Interviewer: The target is phosphohistidine phosphatase SixA from Desulfobotulus alkaliphilus.

Target sequence: MEIPANPALLEKIRSGGYVLYMRHGRTDPHQPDQVPIDLEDCATQRPLIDQGRAEIIMVGKALRRAGIPISTVLVSPLCRAVESALLAFGPDFQVENKLMYTAHLTSRQKLPIIARTLELIATPVSEPEQNRMLVAHAPNLADIMGYFPEREGTVIVFRPLGNGKYEYIASILPEDWDGLLDYQ

Starting minibinder: MSDDDFDDFDRKSRKLYVKDLAEFFEENRETFKRFFKKSGNKKILPIYKEIIEAMKEMKKSGDEEDIEEFFKLLREFLKELMKRQRKRRKN

Computed backbone of the complex, before any changes:
Amino acid sequence: MEIPANPALLEKIRSGGYVLYMRHGRTDPHQPDQVPIDLEDCATQRPLIDQGRAEIIMVGKALRRAGIPISTVLVSPLCRAVESALLAFGPDFQVENKLMYTAHLTSRQKLPIIARTLELIATPVSEPEQNRMLVAHAPNLADIMGYFPEREGTVIVFRPLGNGKYEYIASILPEDWDGLLDYQ
Amino acid sequence: MSDDDFDDFDRKSRKLYVKDLAEFFEENRETFKRFFKKSGNKKILPIYKEIIEAMKEMKKSGDEEDIEEFFKLLREFLKELMKRQRKRRKN
């Protein structure tokens, strides 16, 4: 079950030390991924729609208005994730291949992606006053913890505990930001 | 949900985010400037300039054609960015 955020959580995230995980923006279900996917060609990948782009821009703006410091942005190699990262955070991000979409992969192919995604969620942030942002997909979280964030653009908040351990703190849906920011 | 419902929602969404698009490019102007200086990719700067001009036309006219032109340029910009990001992954 999704855990709702509250204004007190924003103060904690502002202080740093969290891992934030954003599901990419809303996509067009009528243009499915080519299987096997071609990471070099966005035309073969399920694209964002304009509503999804607008929602991601708003979420990025909301994160900045909340004063949430983000030192590192790591992004899945799929075009929908890369575009989401660009629209939310600008062009200064790093592509992390092991954040890629897992739904087209065999169980064996998923293992290094699951392991790396868990590592990125569980590893404490090296600059304790900063947060790490991951931009990726819903199946990755379902594979790790059995939670599928149904709403695209959701920012999931994790507290890394080290040694492969983490705490799921809350999920912030795109529509939650207005209410959260009004309390400030 | 029908295809007609999807299309109608998408058109309304386009009108809602024109302001946010303009703010996005203004807020990231210094980041883009530093990125272009450091990158050396001669193709990406001209595309960025076309995006800025398309944004101005989109704001002025509000026409669907200008909005679509902006998104075409955004997709070209992403294509060039991803080529550069893939090169950065190699050590």
């Amino acid at each position: 079950m999704e855990i709702p955020a509250n204004p007190a959580l924003l103060e904690k995230i502002r202080s740093g030390g969290y891992v934030l995980y954003m599901r990419h923006g809303r996509t067009d279900p009528h243009q499915p991924d080519q299987v096997p996917i071609d990471l070099e060609d966005c035309a073969t990948q399920r694209p964002l729609i304009d509503q999804g782009r607008a929602e991601i821009i708003m979420v990025g703006k909301a994160l900045r208005r909340a004063g949430i410091p983000i030192s590192t942005v790591l992004v899945s190699p799929l075009c929908r994730a890369v575009e989401s990262a660009l629209l939310a955070f600008g062009p200064d991000f790093q592509v992390e291949n092991k954040l890629m979409y897992t739904a087209h992969l065999t169980s064996r192919q998923k293992l290094p992606i699951i392991a790396r995604t868990l590592e990125l969620i569980a590893t404490p942030v090296s600059e304790p006053e900063q947060n790490r942002m991951l931009v990726a997909h819903a199946p990755n979280l379902a594979d790790i913890m059995g939670y599928f964030p149904e709403r695209e653009g959701t920012v999931i908040v994790f507290r890394p505990l080290g040694n492969g351990k983490y705490e799921y703190i809350a999920s912030i849906l795109p529509e939650d930001w207005d209410g959260l920011l009004d309390y400030q | 949900m029908s295809d007609d419902d999807f299309d109608d929602f998408d058109r309304k969404s386009r009108k809602l985010y024109v302001k946010d698009l303009a703010e996005f490019f203004e807020e990231n102007r210094e980041t883009f400037k530093r990125f272009f200086k450091k990158s050396g990719n001669k193709k990406i700067l001209p595309i960025y300039k076309e995006i800025i001009e398309a944004m101005k036309e989109m704001k002025k006219s509000g026409d669907e054609e200008d909005i679509e032109e902006f998104f075409k340029l955004l997709r070209e910009f992403l294509k060039e960015l991803m080529k550069r990001q893939r090169k950065r992954r190699k050590n």

Designer: Every structure and outcome here is computed, with no measurement behind it.

Interviewer: The first trial makes S13T and E27W in the binder's first helix. Ser13 grazes target Gln51, and Glu27 forms a salt bridge with target Arg64. Is the pair likely to hurt the interaction?

Designer: No, it is predicted to help, and this becomes the parent, the design that new swaps build on. Thr13 has no lasting contact, while Trp27 lies against target Arg64 and Phe89. An indole can cover both an arginine and an aromatic ring, which may repay the lost bridge. But the pose also shifts, with binder Arg75 replacing Arg14 as target Asp50's partner, so neither swap gets sole credit.

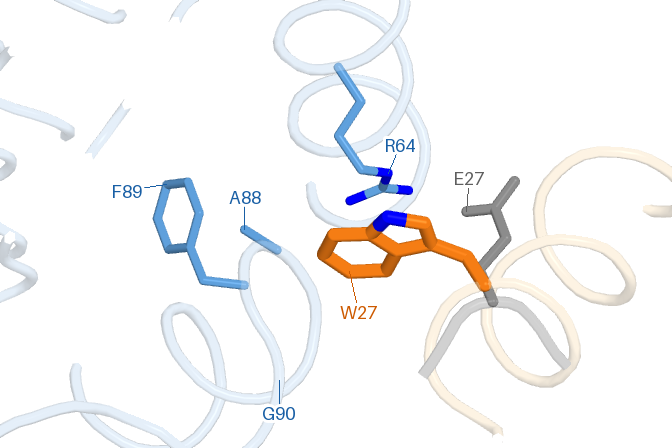
E27W beside target Arg64 and Phe89, with the old side chain gray, the new one orange and target residues blue. These views use one predicted model apiece and draw its polar contacts as dashes; the discussion ignores those that don't recur across predictions.

Interviewer: Binder Asp20 pairs with target Lys61, and Leu78, in the third helix, rests on target Glu83, Leu86 and Leu87. How would D20Y with L78Q change engagement?

Designer: Predicted engagement weakens sharply, and the model cannot place the binder reliably. Losing a charge pair and putting an amide against two leucines could each contribute.

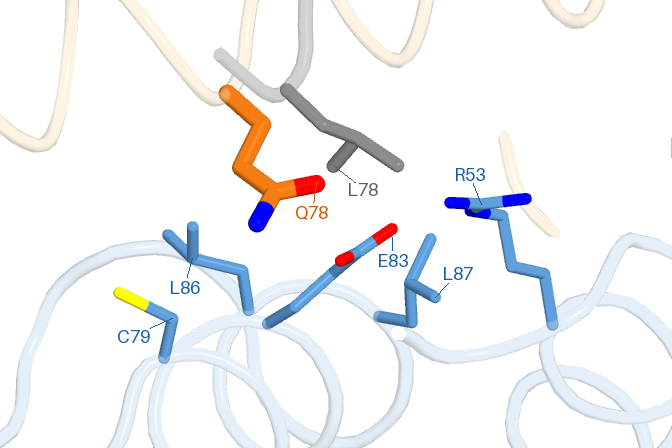
L78Q laid onto the parent's pose, near target Glu83, Leu86 and Leu87.

Interviewer: Binder Met1, at the chain's tip, has no regular target contact, and Phe24 sits on target Leu87. Does M1S with F24M help or hurt?

Designer: Neither, in the prediction, so the parent stays. The pose moves, but Met24 still meets target Leu87, and Ser1 stays free. A long, flexible hydrophobic side chain can apparently stand in for the ring.

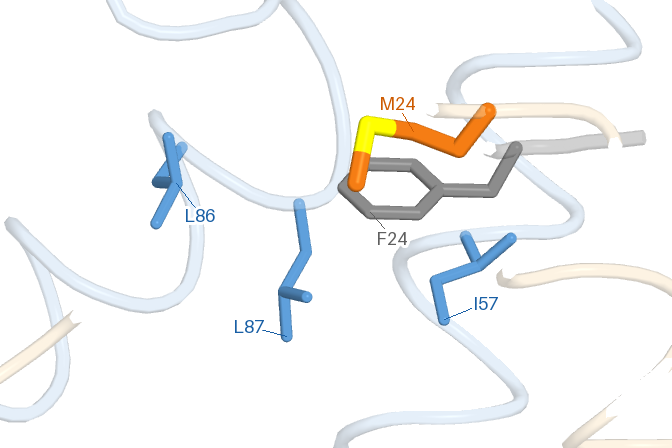
F24M with target Ile57, Leu86 and Leu87.

Interviewer: What does D20G alone, at the binder's salt bridge to target Lys61, do to the bound state?

Designer: The modelled bound state is destabilised, with no dependable pose. Glycine removes the carboxylate and also tends to loosen helices, and this trial cannot separate those effects.

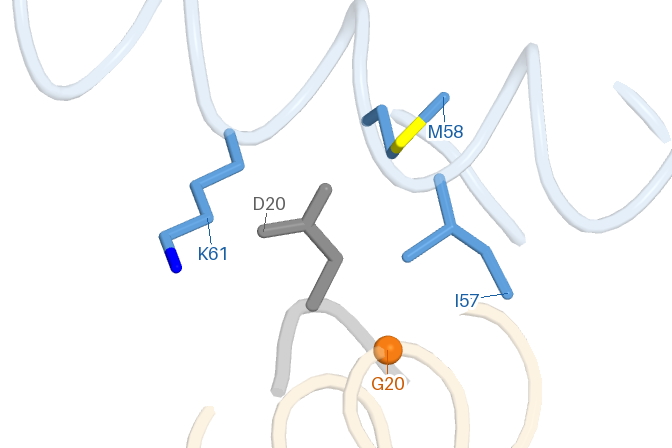
D20G near target Ile57, Met58 and Lys61.

Interviewer: Binder Glu23 also lies against target Lys61 and pairs with its charge, while Leu74 brushes target Leu87. What is the net effect of E23K with L74Q?

Designer: A net loss in predicted binding, and the binder's placement is uncertain. Lys23 would set like charges together, and Gln74 may disturb hydrophobic packing. Either could be responsible.

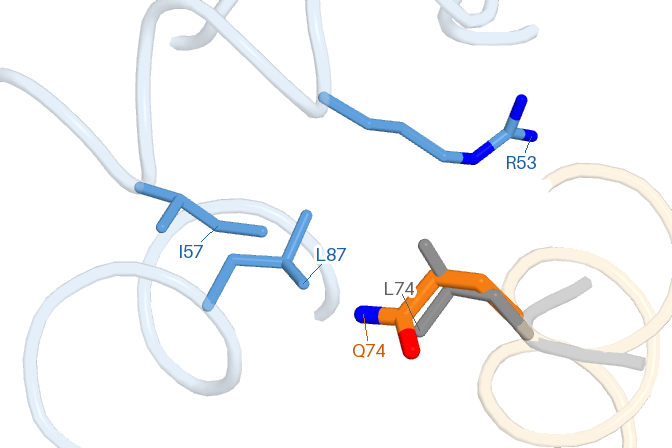
L74Q laid onto the parent's pose, near target Arg53, Ile57 and Leu87.

Interviewer: Asp8, in the binder's opening loop, just reaches target Gln51. Does D8M give the target a stronger partner?

Designer: No, an equivalent one by prediction, and the parent is unchanged. Met8 makes the same glancing contact, so this position seems too peripheral for its chemistry to matter much.

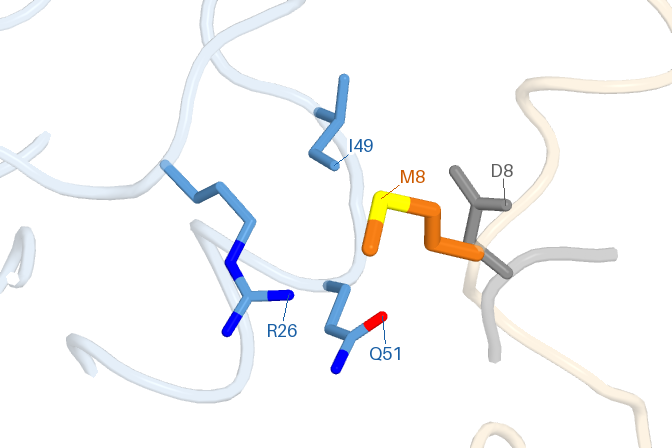
D8M near target Arg26, Ile49 and Gln51.

Interviewer: Next come D5I, D20F and R75W. Binder Asp5 skims target Ile49, and Asp20 pairs with target Lys61. Binder Arg75 bridges to target Asp50 while lying against the like-charged Arg53. Are these likely to hurt?

Designer: Yes, they are expected to hurt, and no trustworthy pose emerges. Two salt bridges lose their binder partners at once, and the added hydrophobic bulk apparently does not compensate.

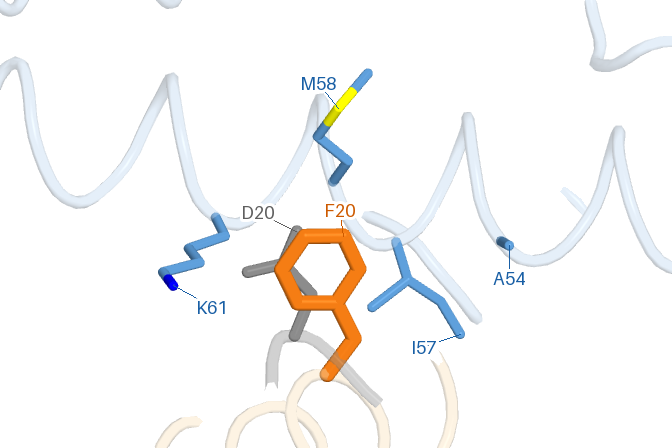
D20F beside target Ala54, Ile57, Met58 and Lys61.

Interviewer: Binder Leu21 contacts target Ile57, and Leu81 contacts target Leu86. How would L21V with L81I change engagement?

Designer: Predicted engagement is about the same, so neither is kept. Val21 still touches target Ile57, and Ile81 reaches target Phe93 as well as Leu86. Both sites seem to tolerate a change of shape that stays hydrophobic.

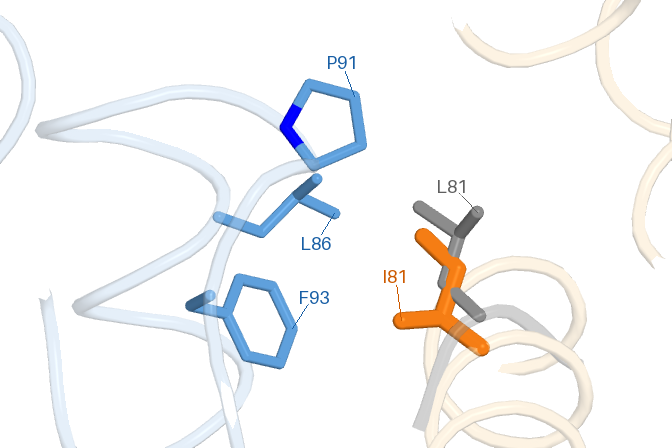
L81I with target Leu86, Pro91 and Phe93, the old binder laid onto the new pose.

Interviewer: Arg86, late in the binder's third helix, hydrogen-bonds to the backbone of target Glu40. Does R86L help or hurt?

Designer: It helps in the prediction and joins the parent. The new leucine lightly touches target Leu39, Cys42, Pro77, Cys79 and Val82, and binder Phe24 gains contact with target Leu86. That largely nonpolar patch around the new leucine probably suits it better than a charged group, even at the cost of a hydrogen bond.

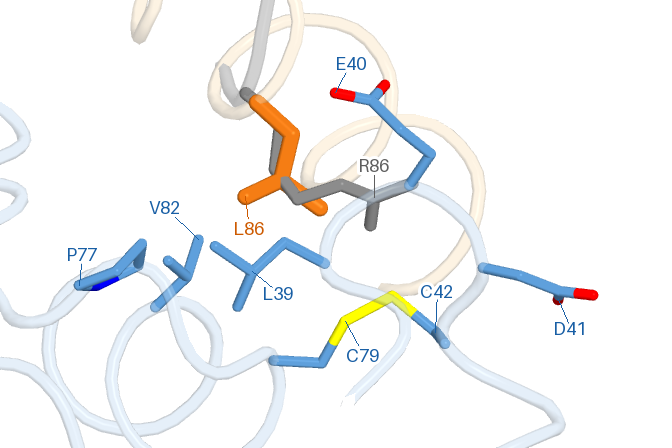
R86L among target Leu39, Glu40, Cys42, Pro77, Cys79 and Val82.

Interviewer: In this parent, binder Asp20 both lies against target Lys61 and pairs with it. What impact does D20A have on the bound state?

Designer: It is predicted to be destabilised. Ala20 touches target Ile57, but the salt bridge is gone. Alanine favors helices, so the missing carboxylate is the likelier explanation, and it fits the glycine, tyrosine and phenylalanine variants too.

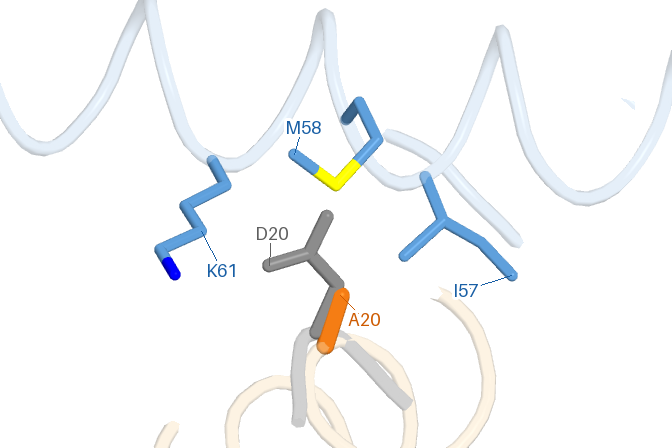
D20A near target Ile57, Met58 and Lys61.

Interviewer: Binder Arg75 pairs with target Asp50 beside Arg53, binder Leu86 skims the patch around target Pro77, and binder Arg88 grazes target Pro91 and Phe93. What is the net effect of R75I, L86I and R88F?

Designer: A large net loss in predicted binding. Ile75 only brushes target Arg53, Ile86 only target Leu39, and Phe88 finds no consistent partner. Binder Leu81 also leaves target Leu86. The lost bridge and thinner packing are plausible causes, though the blame cannot be divided.

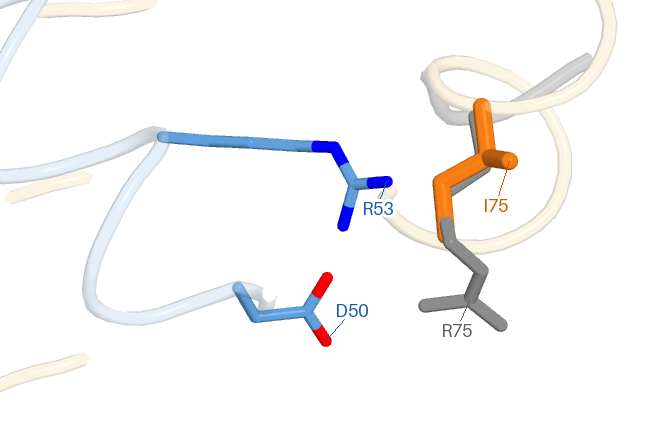
R75I with target Asp50 and Arg53.

Interviewer: Take E23K, F24L and L86V. Binder Glu23 pairs with target Lys61, Phe24 covers target Leu86 and Leu87, and the binder's own Leu86 skims the Pro77 patch. Does the target get a stronger partner?

Designer: No, a much weaker one is predicted, with no reliable placement. The charge reversal appears in a losing variant again, this time with two shortened hydrophobic side chains that may fall short of their partners.

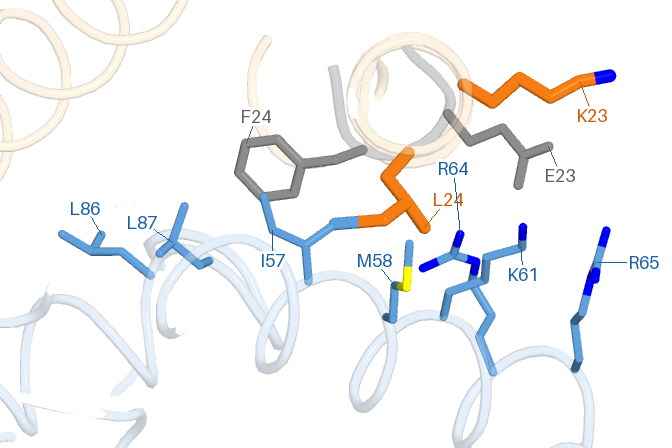
F24L and E23K near target Ile57, Lys61, Arg64, Leu86 and Leu87.

Interviewer: Along the binder's first helix, Tyr17 rests on target Ala54, Leu21 on target Ile57, and Phe24 on target Leu86 and Leu87. Are Y17Q, L21Q and F24V likely to hurt?

Designer: Yes, severely, in the prediction, and the pose is left unresolved. Two polar replacements and a smaller side chain probably strip too much nonpolar surface from one face of the helix.

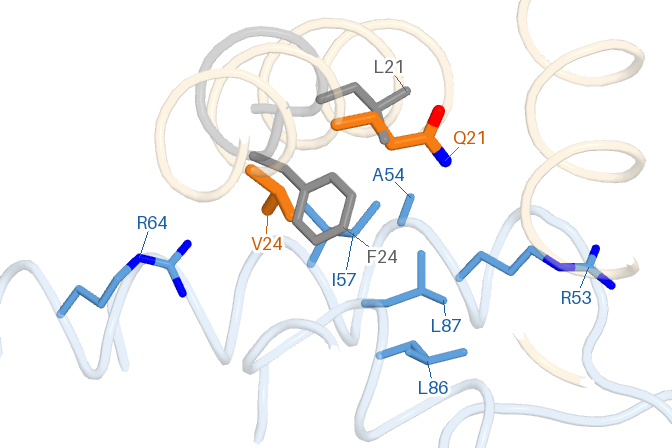
F24V and L21Q near target Ala54, Ile57, Leu86 and Leu87.

Interviewer: How would F9T, F24I and R89D change engagement? Binder Phe9 leans on target Gln51, Phe24 covers the target's two leucines, and Arg89 bridges to target Glu40 while touching Val95.

Designer: Modelled engagement weakens greatly. Thr9 loses steady contact, and Ile24 meets target Ile57 instead of the leucines. Asp89 keeps target Val95 but cannot pair with a glutamate. Each swap gives something up, so the damage may be shared.

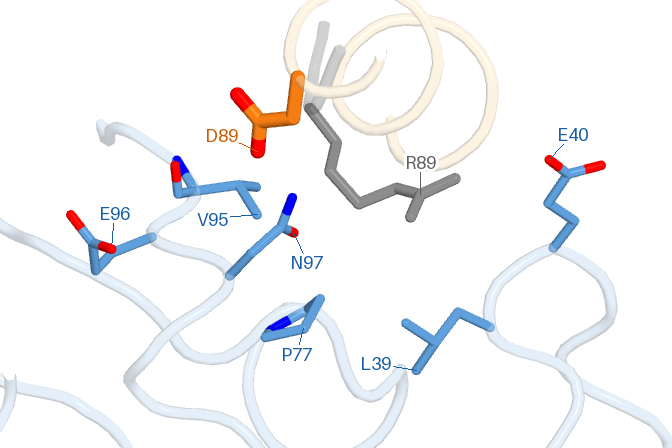
R89D near target Glu40, Val95 and Asn97.

Interviewer: Binder Thr31 sits on target Pro91, and Leu78 on target Glu83, Leu86 and Leu87. Does T31D with L78H help or hurt?

Designer: It hurts predicted binding badly, leaving no convincing pose. Histidine, like glutamine earlier, brings polar atoms to the target's leucines, and Asp31 could repel target Asp92. Neither swap is tested alone, so both reasons are tentative.

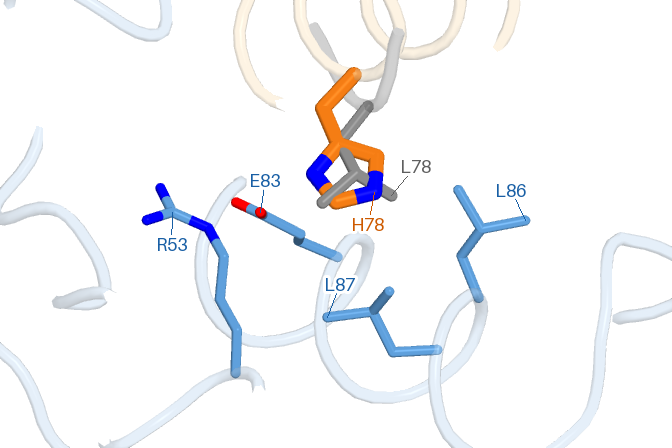
L78H with target Glu83, Leu86 and Leu87.

Interviewer: Binder Leu16 has no lasting target contact, Thr31 sits on target Pro91, and Met82 spans target Cys42, Cys79, Val82 and Glu83. What do L16H, T31S and M82V do to the bound state?

Designer: It is strongly stabilised in the prediction, and all three enter the parent. His16 stays clear of the target. Ser31 keeps target Pro91 and adds a hydrogen bond to target Asp92. The binder's Val82 retains methionine's partners except Cys42, while binder Leu86 settles onto target Pro77 and Phe24 reaches target Gly90. The new bond and a compact valine may let the helices seat better, though some contacts elsewhere are lost and no swap is isolated.

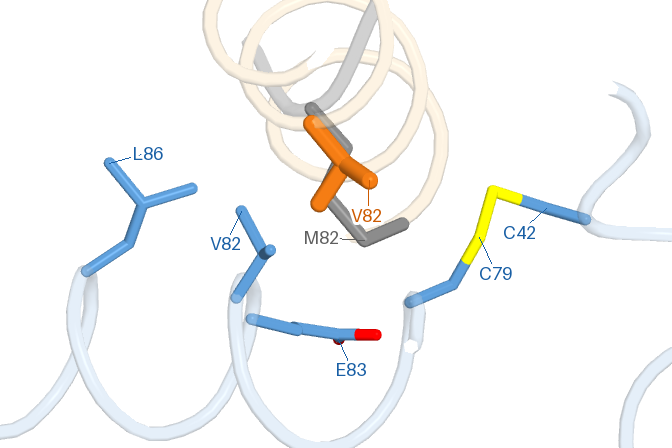
M82V among target Cys42, Cys79, Val82, Glu83 and Leu86.

Interviewer: Binder Val82 now rests on target Cys79, Val82 and Glu83, and Arg89 pairs with target Glu40 and touches Val95. What is the net effect of V82W with R89S?

Designer: A net loss in predicted binding. Trp82 spreads over target Leu39 through Cys42, keeps Cys79 and Val82, and hydrogen-bonds to the Pro77 backbone. But the pose shifts, and Ser89 retains target Val95 without the salt bridge. Either the bulk or the missing charge may outweigh the added contacts.

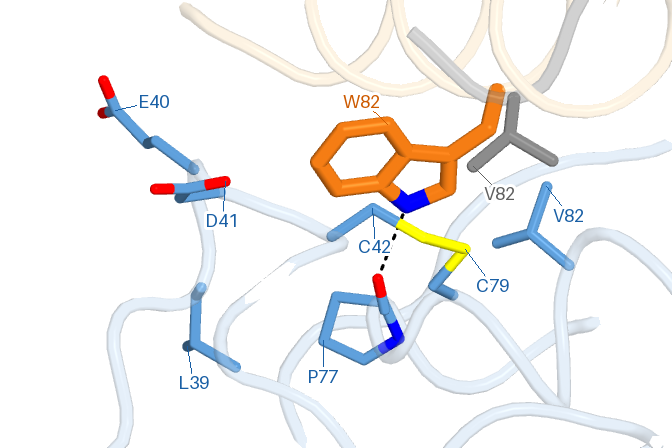
V82W among target Leu39, Glu40, Cys42, Pro77, Cys79 and Val82.

Interviewer: Which design is best overall?

Designer: The parent carrying S13T, L16H, E27W, T31S, M82V and R86L. It is predicted to bind far better than the start, with a confidently modelled interface.

Its sequence: MSDDDFDDFDRKTRKHYVKDLAEFFEWNRESFKRFFKKSGNKKILPIYKEIIEAMKEMKKSGDEEDIEEFFKLLREFLKELVKRQLKRRKN

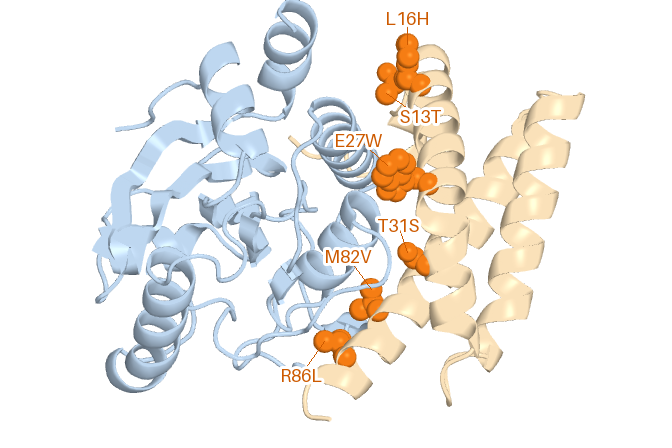
The whole final complex, with the target pale blue, the binder pale orange and side chains that differ from the start as orange spheres.

Interviewer: What does this target want from a binder?

Designer: The predictions favor a hydrophobic center flanked by matched charges. Binder Tyr17, Leu21, Phe24, Leu78 and Leu81 cover the surface around target Ile57, Leu86 and Leu87. Valine is tolerated at binder position 21, methionine at 24 and isoleucine at 81. Leucine is favored over arginine at binder position 86, facing target Pro77 and Val82.

Around that center, the predictions favor binder Asp20 and Glu23 for target Lys61, Arg75 for target Asp50, and Arg89 for target Glu40. Binder Trp27 on target Arg64, Ser31 beside target Asp92 and a compact Val82 against target Cys79 all arrive in winning combinations.

Only positions 20 and 86 show a predicted gain or loss from single swaps, so the rest is less certain. The predictions argue against removing or reversing the paired charges, making the center polar, shortening Phe24 to an aliphatic branched side chain, or adding bulk simply to touch more of the target.